# A nanobody against the ribonuclease P protein

A tyrosine stood out from a helix at this binding site, beside a stretch of exposed sheet and a rim of arginine and lysine. It belonged to our target, the ribonuclease P protein component from Bacillota.

The target sequence: MESIRKNDDFRLCYQQGRSCANRYLVLYVRKNGTDTSRIGISVSKKVGNSVVRHRIKRLVKESYRLHEKEFDSGSDYVVVGRRSADGASYQEIERALLALMKSTGSMNR

The starting nanobody: QVQLVESGGALVQPGGSLRLSCAASGRTDDILLVRWYRQAPGKEREWVAYINLEIDLTLYEDSVKGRFTISRDDARNTVYLQMNSLKPEDTAVYYCAAERVEGNTIKDYWGQGTQVTVSS

Predicted complex (target, then binder):
Amino acid sequence: MESIRKNDDFRLCYQQGRSCANRYLVLYVRKNGTDTSRIGISVSKKVGNSVVRHRIKRLVKESYRLHEKEFDSGSDYVVVGRRSADGASYQEIERALLALMKSTGSMNR
Amino acid sequence: QVQLVESGGALVQPGGSLRLSCAASGRTDDILLVRWYRQAPGKEREWVAYINLEIDLTLYEDSVKGRFTISRDDARNTVYLQMNSLKPEDTAVYYCAAERVEGNTIKDYWGQGTQVTVSS
């Protein structure tokens, strides 16, 4: 699992990426010009305290890690945790991520 | 259903300032972000500024950095574009656009535009 580290790379996804959202998450997808996909996860302080934000990030990371072979290579994915993600179960986050990957055409099948 | 109305466009001299408003009405919950665009006569519409309401991030097109500032007033459901040090090149119709979560998708809403003219 490769991570997006630079703020400018998050910015490119927000500005140029395809987007899709549901109750729990927002997904931005941008082709990165390489063979390797990367993930970045953002959760605003408005969603909750550091414990809440860390939990949401951990659930998204785990869902991505377990399913990443099912996703297209060569994309930057930025996942934003929404307020309703506070208190969500792993299964709810997993379904939300997979639905967004499908809606953006990011599943390789 | 979201309606966006821009206001504040005017004729100003080079070096002047204007503040544009983008007022949202209707179902304004779940607006994720607002963008300002502009379109000069005979030119393609271009992005100017961006505010992401989920993550409190602002971004600007390079030619306006340091001169334009985007901000918000959540109580009034309004996003502002403060334009300082205006140049003739900034003459355009300015549009705001919002992205809102609707079910499992994002829907775009556009205002009708407000004219900014920078001329001596």

Every structure and outcome here was computed, and none was measured. A script chose the replacements, applying each set to the best design so far, which I'll call the parent. Replacements were always in the binder, and numbering ran sequentially along each chain, not by an antibody scheme.

## The basic rim and the neighboring tyrosines

Trial 1 combined L53F in CDR2 with E99Y in CDR3. The leucine had grazed target K46, and the glutamate target S19. According to the structural model, the pair greatly increased binding, and it was carried forward. F53 still only grazed K46 and Y99 had no lasting contact, but binder N104 gained a hydrogen bond to target N22, suggesting an indirect benefit.

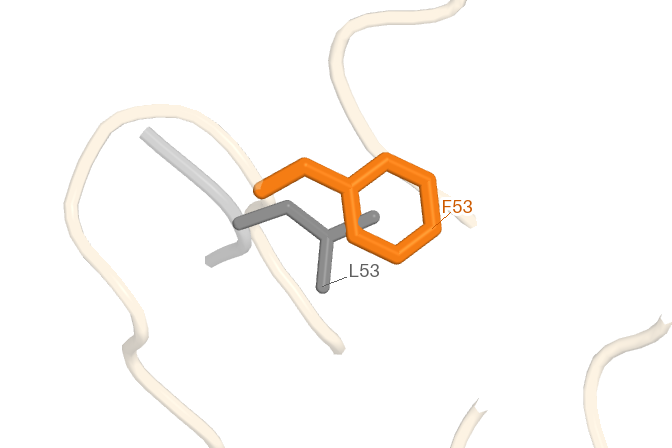
L53F, old side chain gray and new orange, with no target residue (blue in other close-ups) near enough to draw. Only one of the repeated predictions is pictured each time, with dashes for its possible hydrogen bonds; a bond that most other predictions lack is treated as absent in the text.

Trial 2 made N52D and K107R. Binder N52 had hydrogen-bonded to target Y28, while K107 had no steady partner. Next to the parent, this variant was predicted to bind far worse. It could not be placed reliably, so contacts offered no explanation.

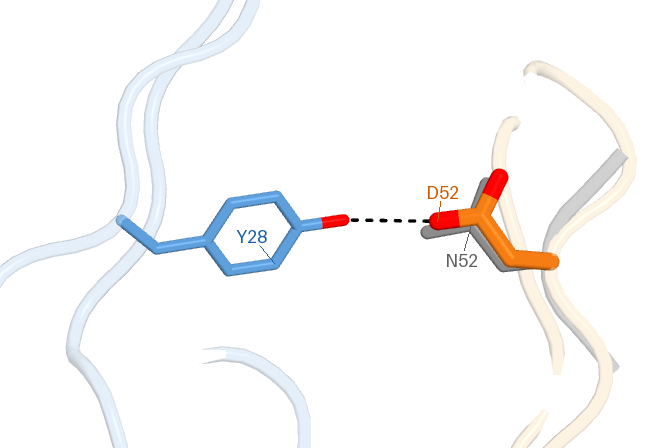
N52D beside target Y28.

Trial 3 brought in D30K and N104K. In CDR1, D30 had formed a salt bridge with target R82; N104 had hydrogen-bonded to target N22 and, through backbone, S103. Introducing the lysines sharply lowered predicted binding and left the pose uncertain. A positive charge facing R82 may have contributed.

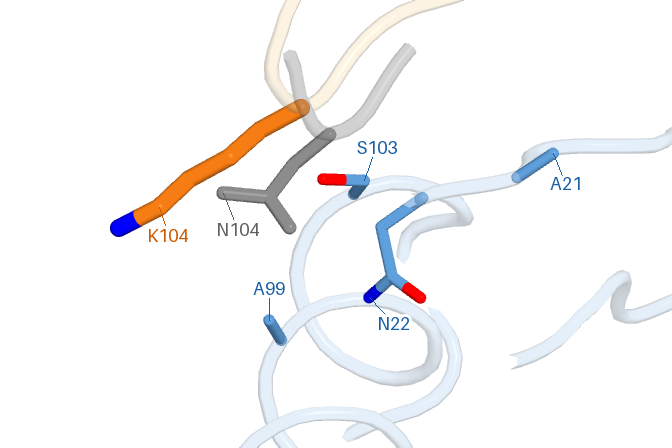
N104K laid onto the parent's pose, with target A21, N22, A99 and S103.

Trial 4 paired D30L, at that same salt bridge, with F53L near target K46. The variant was classed as strongly affinity-lowering in the model, with no dependable placement. Leucine cannot pair with R82's charge, though undoing F53 may also have mattered.

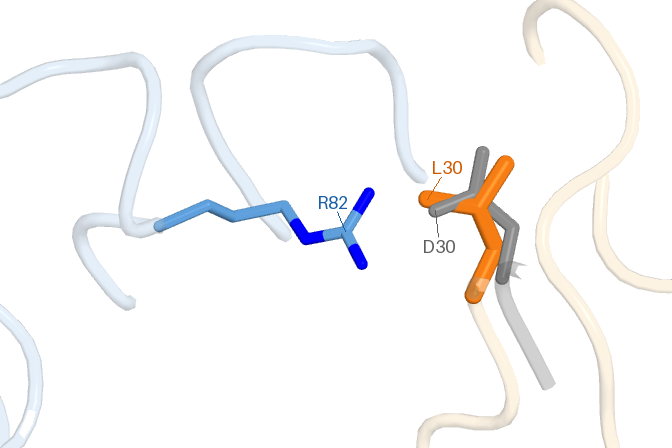
D30L beside target R82.

Trial 5 shortened two CDR2 side chains with E54D and L57V. E54 had rested against target R82 in a salt bridge, and L57 against target Y14. Relative to the parent, these replacements weakened the modelled association. The salt bridge and the Y14 contact survived, but D54 no longer packed against R82, so reach probably counted.

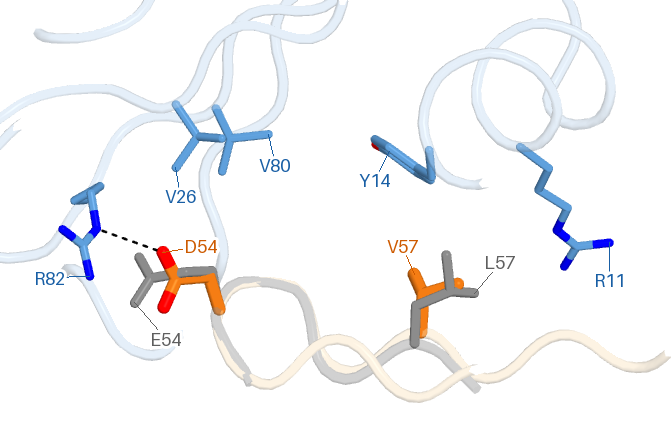
E54D and L57V with target R11, Y14, V26, V80 and R82.

## The face of the sheet

Trial 6 changed CDR1 through L32Y, L33I and R35V. L32 had sat on target V26, L33 had brushed Y28, and R35 had skimmed Y14 and Q15. The model indicated a large decrease in binding and settled on no clear pose. Tyrosine may have been too bulky over V26, although nothing isolated it.

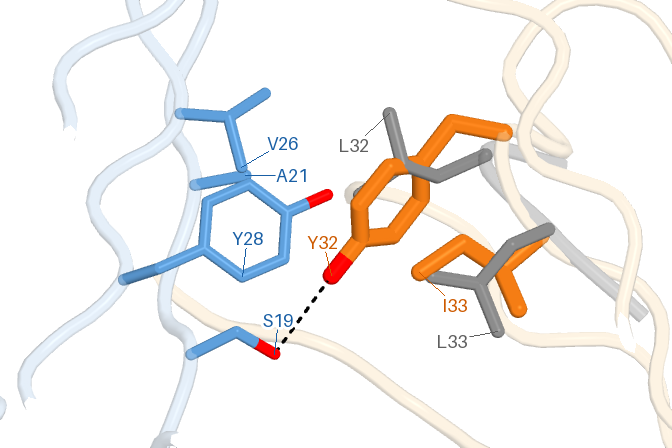
L32Y and L33I with target S19, A21, V26 and Y28.

Trial 7 combined L32F, D56Q and G103S. L32 had covered target V26, D56 had salt-bridged to K46, and G103 had lightly touched A21, N22 and R23. Compared with the parent, the variant was expected to bind much worse. Its position was unresolved; crowding, a lost charge pair or a less flexible CDR3 were all plausible causes.

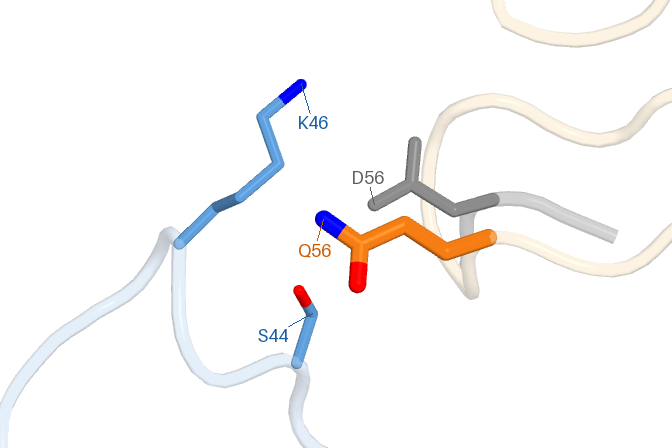
D56Q near target S44 and K46.

Trial 8 made I55F, G103T and T105N. I55 had nestled against target Y14 and V80, G103 had skirted A21 to R23, and T105 had shared a backbone hydrogen bond with A21. Introducing these lowered computed binding steeply, and no trustworthy complex emerged. Perhaps the ring overfilled the space by Y14, or CDR3 needed its glycine.

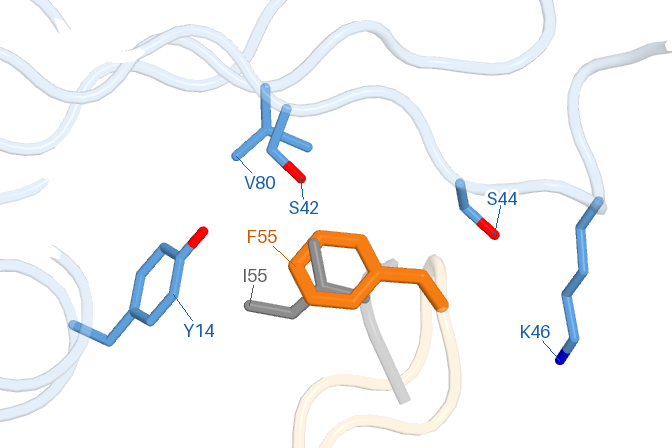
I55F among target Y14, S42, S44, K46 and V80.

Trial 9 tried L33N, N52D and I55L. L33 had brushed target Y28, N52 had hydrogen-bonded to it, and I55 had lain against Y14 and V80. This variant was predicted to be strongly affinity-enhancing and became the parent. The new residues kept those contacts, while binder Y50 gained a hydrogen bond to Y28, perhaps reflecting a better-seated CDR2. N52D had also been in the losing second trial, so its companions evidently mattered.

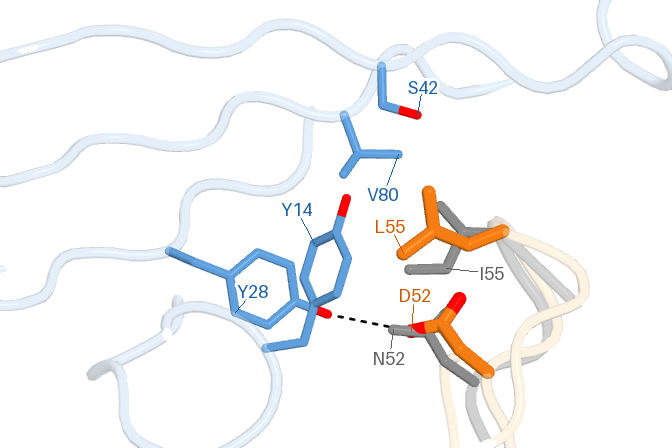
I55L and N52D with target Y14, Y28, S42 and V80.

Trial 10 introduced L55D, E102G and N104D. L55 had contacted target Y14 and V80, E102 nothing consistently, and N104 had hydrogen-bonded to N22. Against the parent, the set greatly weakened the predicted association, leaving no reliable pose. Burying a carboxylate against a hydrophobic patch was a likely cost.

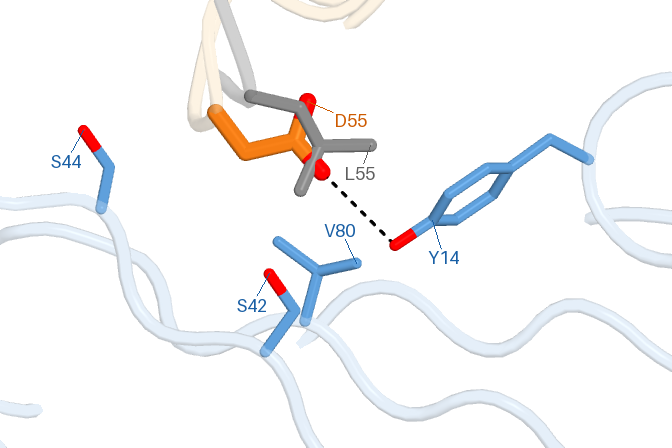
L55D among target Y14, S42, S44 and V80.

Trial 11 made V34I, D52N and K107R. Of the old residues, only D52 had a steady contact, its hydrogen bond to target Y28. According to the model, binding decreased greatly. Yet N52 kept that bond and the others still had no partners, so the contacts did not explain the loss.

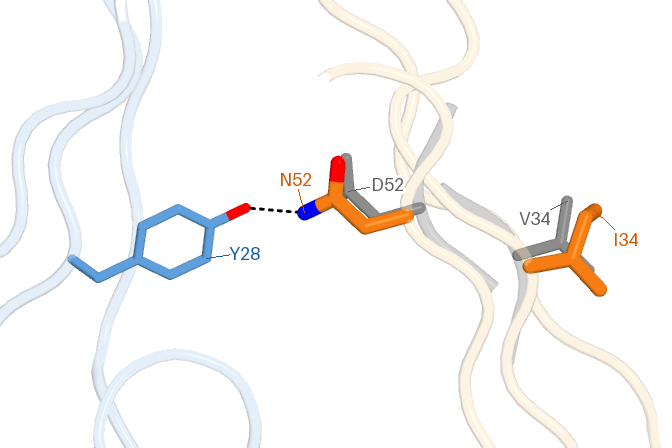
D52N and V34I with target Y28.

Trial 12 combined L32R, N33V and N104W, at positions that had packed against target V26, grazed Y28 and hydrogen-bonded to N22, respectively. Beside the parent, this variant was predicted to bind far worse, and its placement was uncertain. A charge over V26 or a bulky ring by N22 could each have been responsible.

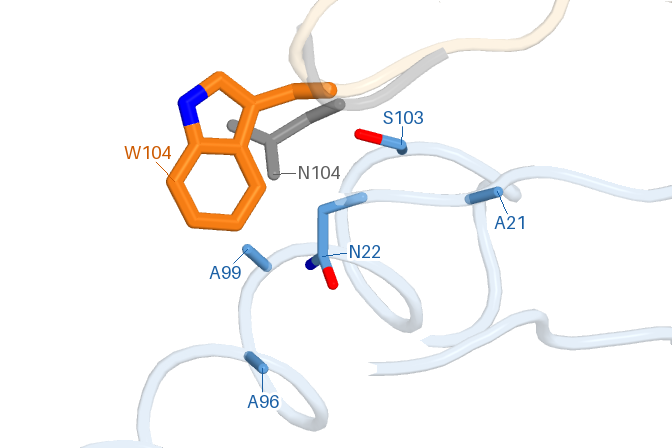
N104W with target A21, N22, A96, A99 and S103.

## Around target Y14 and the strand at A21

Trial 13 brought Y50M, K107R and D108T. Y50 had leaned on target Y14 and hydrogen-bonded to Y28; the two CDR3 residues had no regular partners. Introducing the three raised predicted binding, and all were carried forward. M50 only grazed Y14, and R107 and T108 made no steady contact, but binder N104 regained its backbone hydrogen bond to target S103. With contacts both lost and gained, the cause remained unclear.

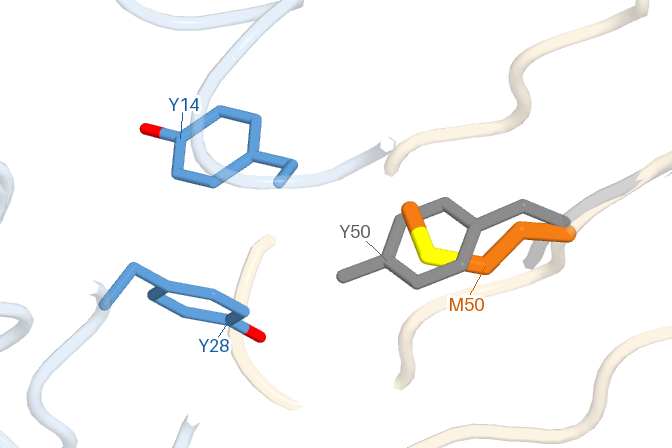
Y50M beside target Y14 and Y28.

Trial 14 made D56Y, N104A and T105V. D56 had paired with target K46, N104 had bonded to N22 and S103, and T105 to the A21 backbone. The model marked this variant as affinity-lowering. Y56 lay against S44 and K46 without a salt bridge, A104 and V105 kept only glancing contacts, and binder V101 came off N22. The lost polar interactions probably outweighed the new packing.

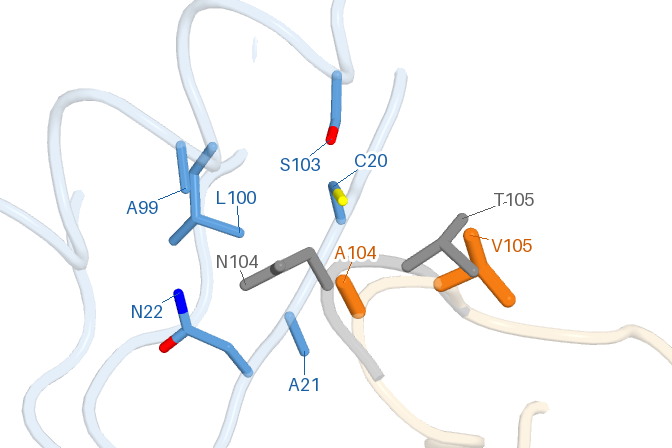
N104A and T105V with target C20, A21, N22, A99, L100 and S103.

Trial 15 replaced consecutive CDR3 residues with G103A, N104D and T105Q. The glycine had skimmed target A21 to R23, while its neighbors had hydrogen-bonded to N22, S103 and A21. Relative to the parent, the computed association weakened. Q105 kept the backbone bond, but A103 lost contact and D104 lost its hydrogen bonds, suggesting that aspartate was a poor stand-in for the amide.

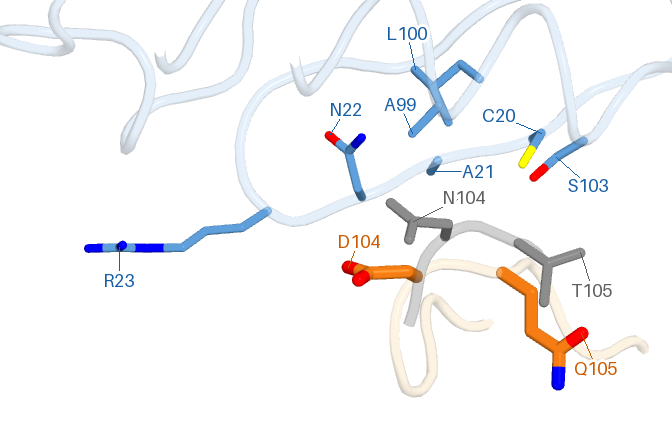
N104D and T105Q with target C20 to R23, A99, L100 and S103.

Trial 16 tried L55Y, D56F and V101T. L55 had rested on target Y14 and V80, D56 had salt-bridged to K46, and V101 had covered A21 and N22. In the structural model, binding fell sharply, with no convincing pose. As in trial 8, a ring at binder position 55 may have been too large, and here the charge facing K46 was gone too.

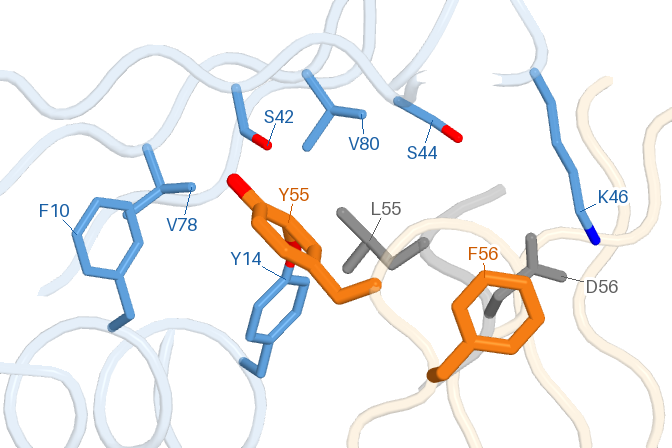
L55Y and D56F with target residues including Y14, K46 and V80.

Trial 17 combined two reversions, M50Y and L55I, with Y99A. M50 had grazed target Y14, L55 had packed against Y14 and V80, and Y99 had no steady partner. Next to the parent, the variant was expected to bind much worse. Y50 recovered its earlier contacts and I55 kept the packing, but hydrogen bonds disappeared from binder R35 to the target Q15 backbone and from binder N104 to target S103. The loops may have shifted.

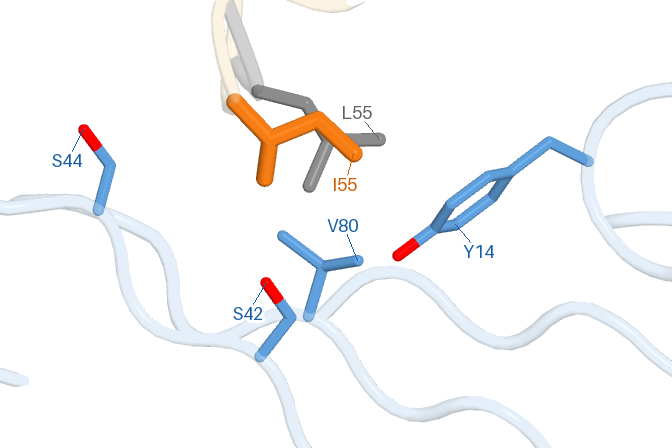
L55I among target Y14, S42, S44 and V80.

Trial 18 made L32W, F53L and N104S. L32 had sat on target V26, F53 had brushed K46, and N104 had bonded to N22 and S103. Introducing these greatly lowered predicted binding. W32 reached S19 as well as V26, but L53 lost contact, S104 merely grazed A21, and binder T105 lost its backbone bond. Tryptophan may have displaced CDR3, or serine may have been too short to hold it.

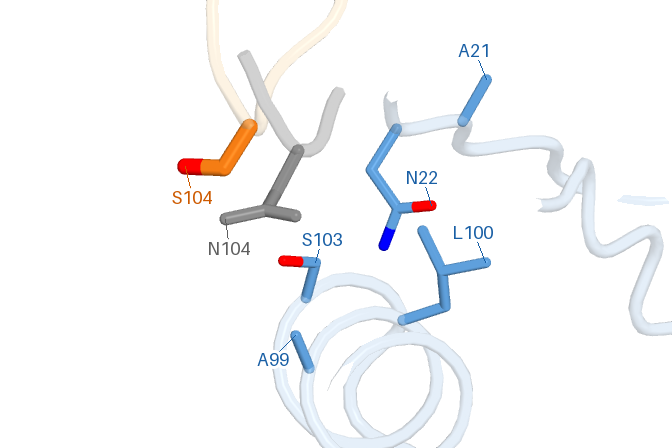
N104S with target A21, N22, A99, L100 and S103.

## The whole interface

The best design came from trial 13, with a confidently modelled interface and far better predicted binding than the start. It carried L33N, Y50M, N52D, L53F, I55L, E99Y, K107R and D108T.

Its sequence: QVQLVESGGALVQPGGSLRLSCAASGRTDDILNVRWYRQAPGKEREWVAMIDFELDLTLYEDSVKGRFTISRDDARNTVYLQMNSLKPEDTAVYYCAAYRVEGNTIRTYWGQGTQVTVSS

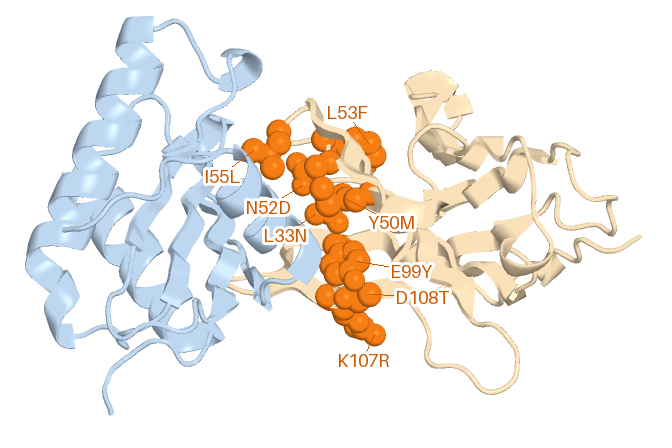
The final complex, target pale blue and binder pale orange, with side chains changed from the start as orange spheres.

So what did this target want? Because replacements came in groups, each preference was an inference. At the center, the predictions favored medium-sized aliphatic side chains: binder L32 on target V26, L55 against Y14 and V80, and L57 and L59 around Y14. At the rim, they favored acids, with binder D30 and E54 facing target R82 and D56 facing K46. Along the target strand at A21, the best design packed V101 and I106, made a backbone bond through T105, and used N104 to hold target N22 and S103. Binder D52, F53 and Y99 also seemed worth keeping, though contacts did not show why.

The predictions went against sets that put rings or charges at binder positions 32 or 55, removed or shortened the rim acids, or replaced G103 or N104.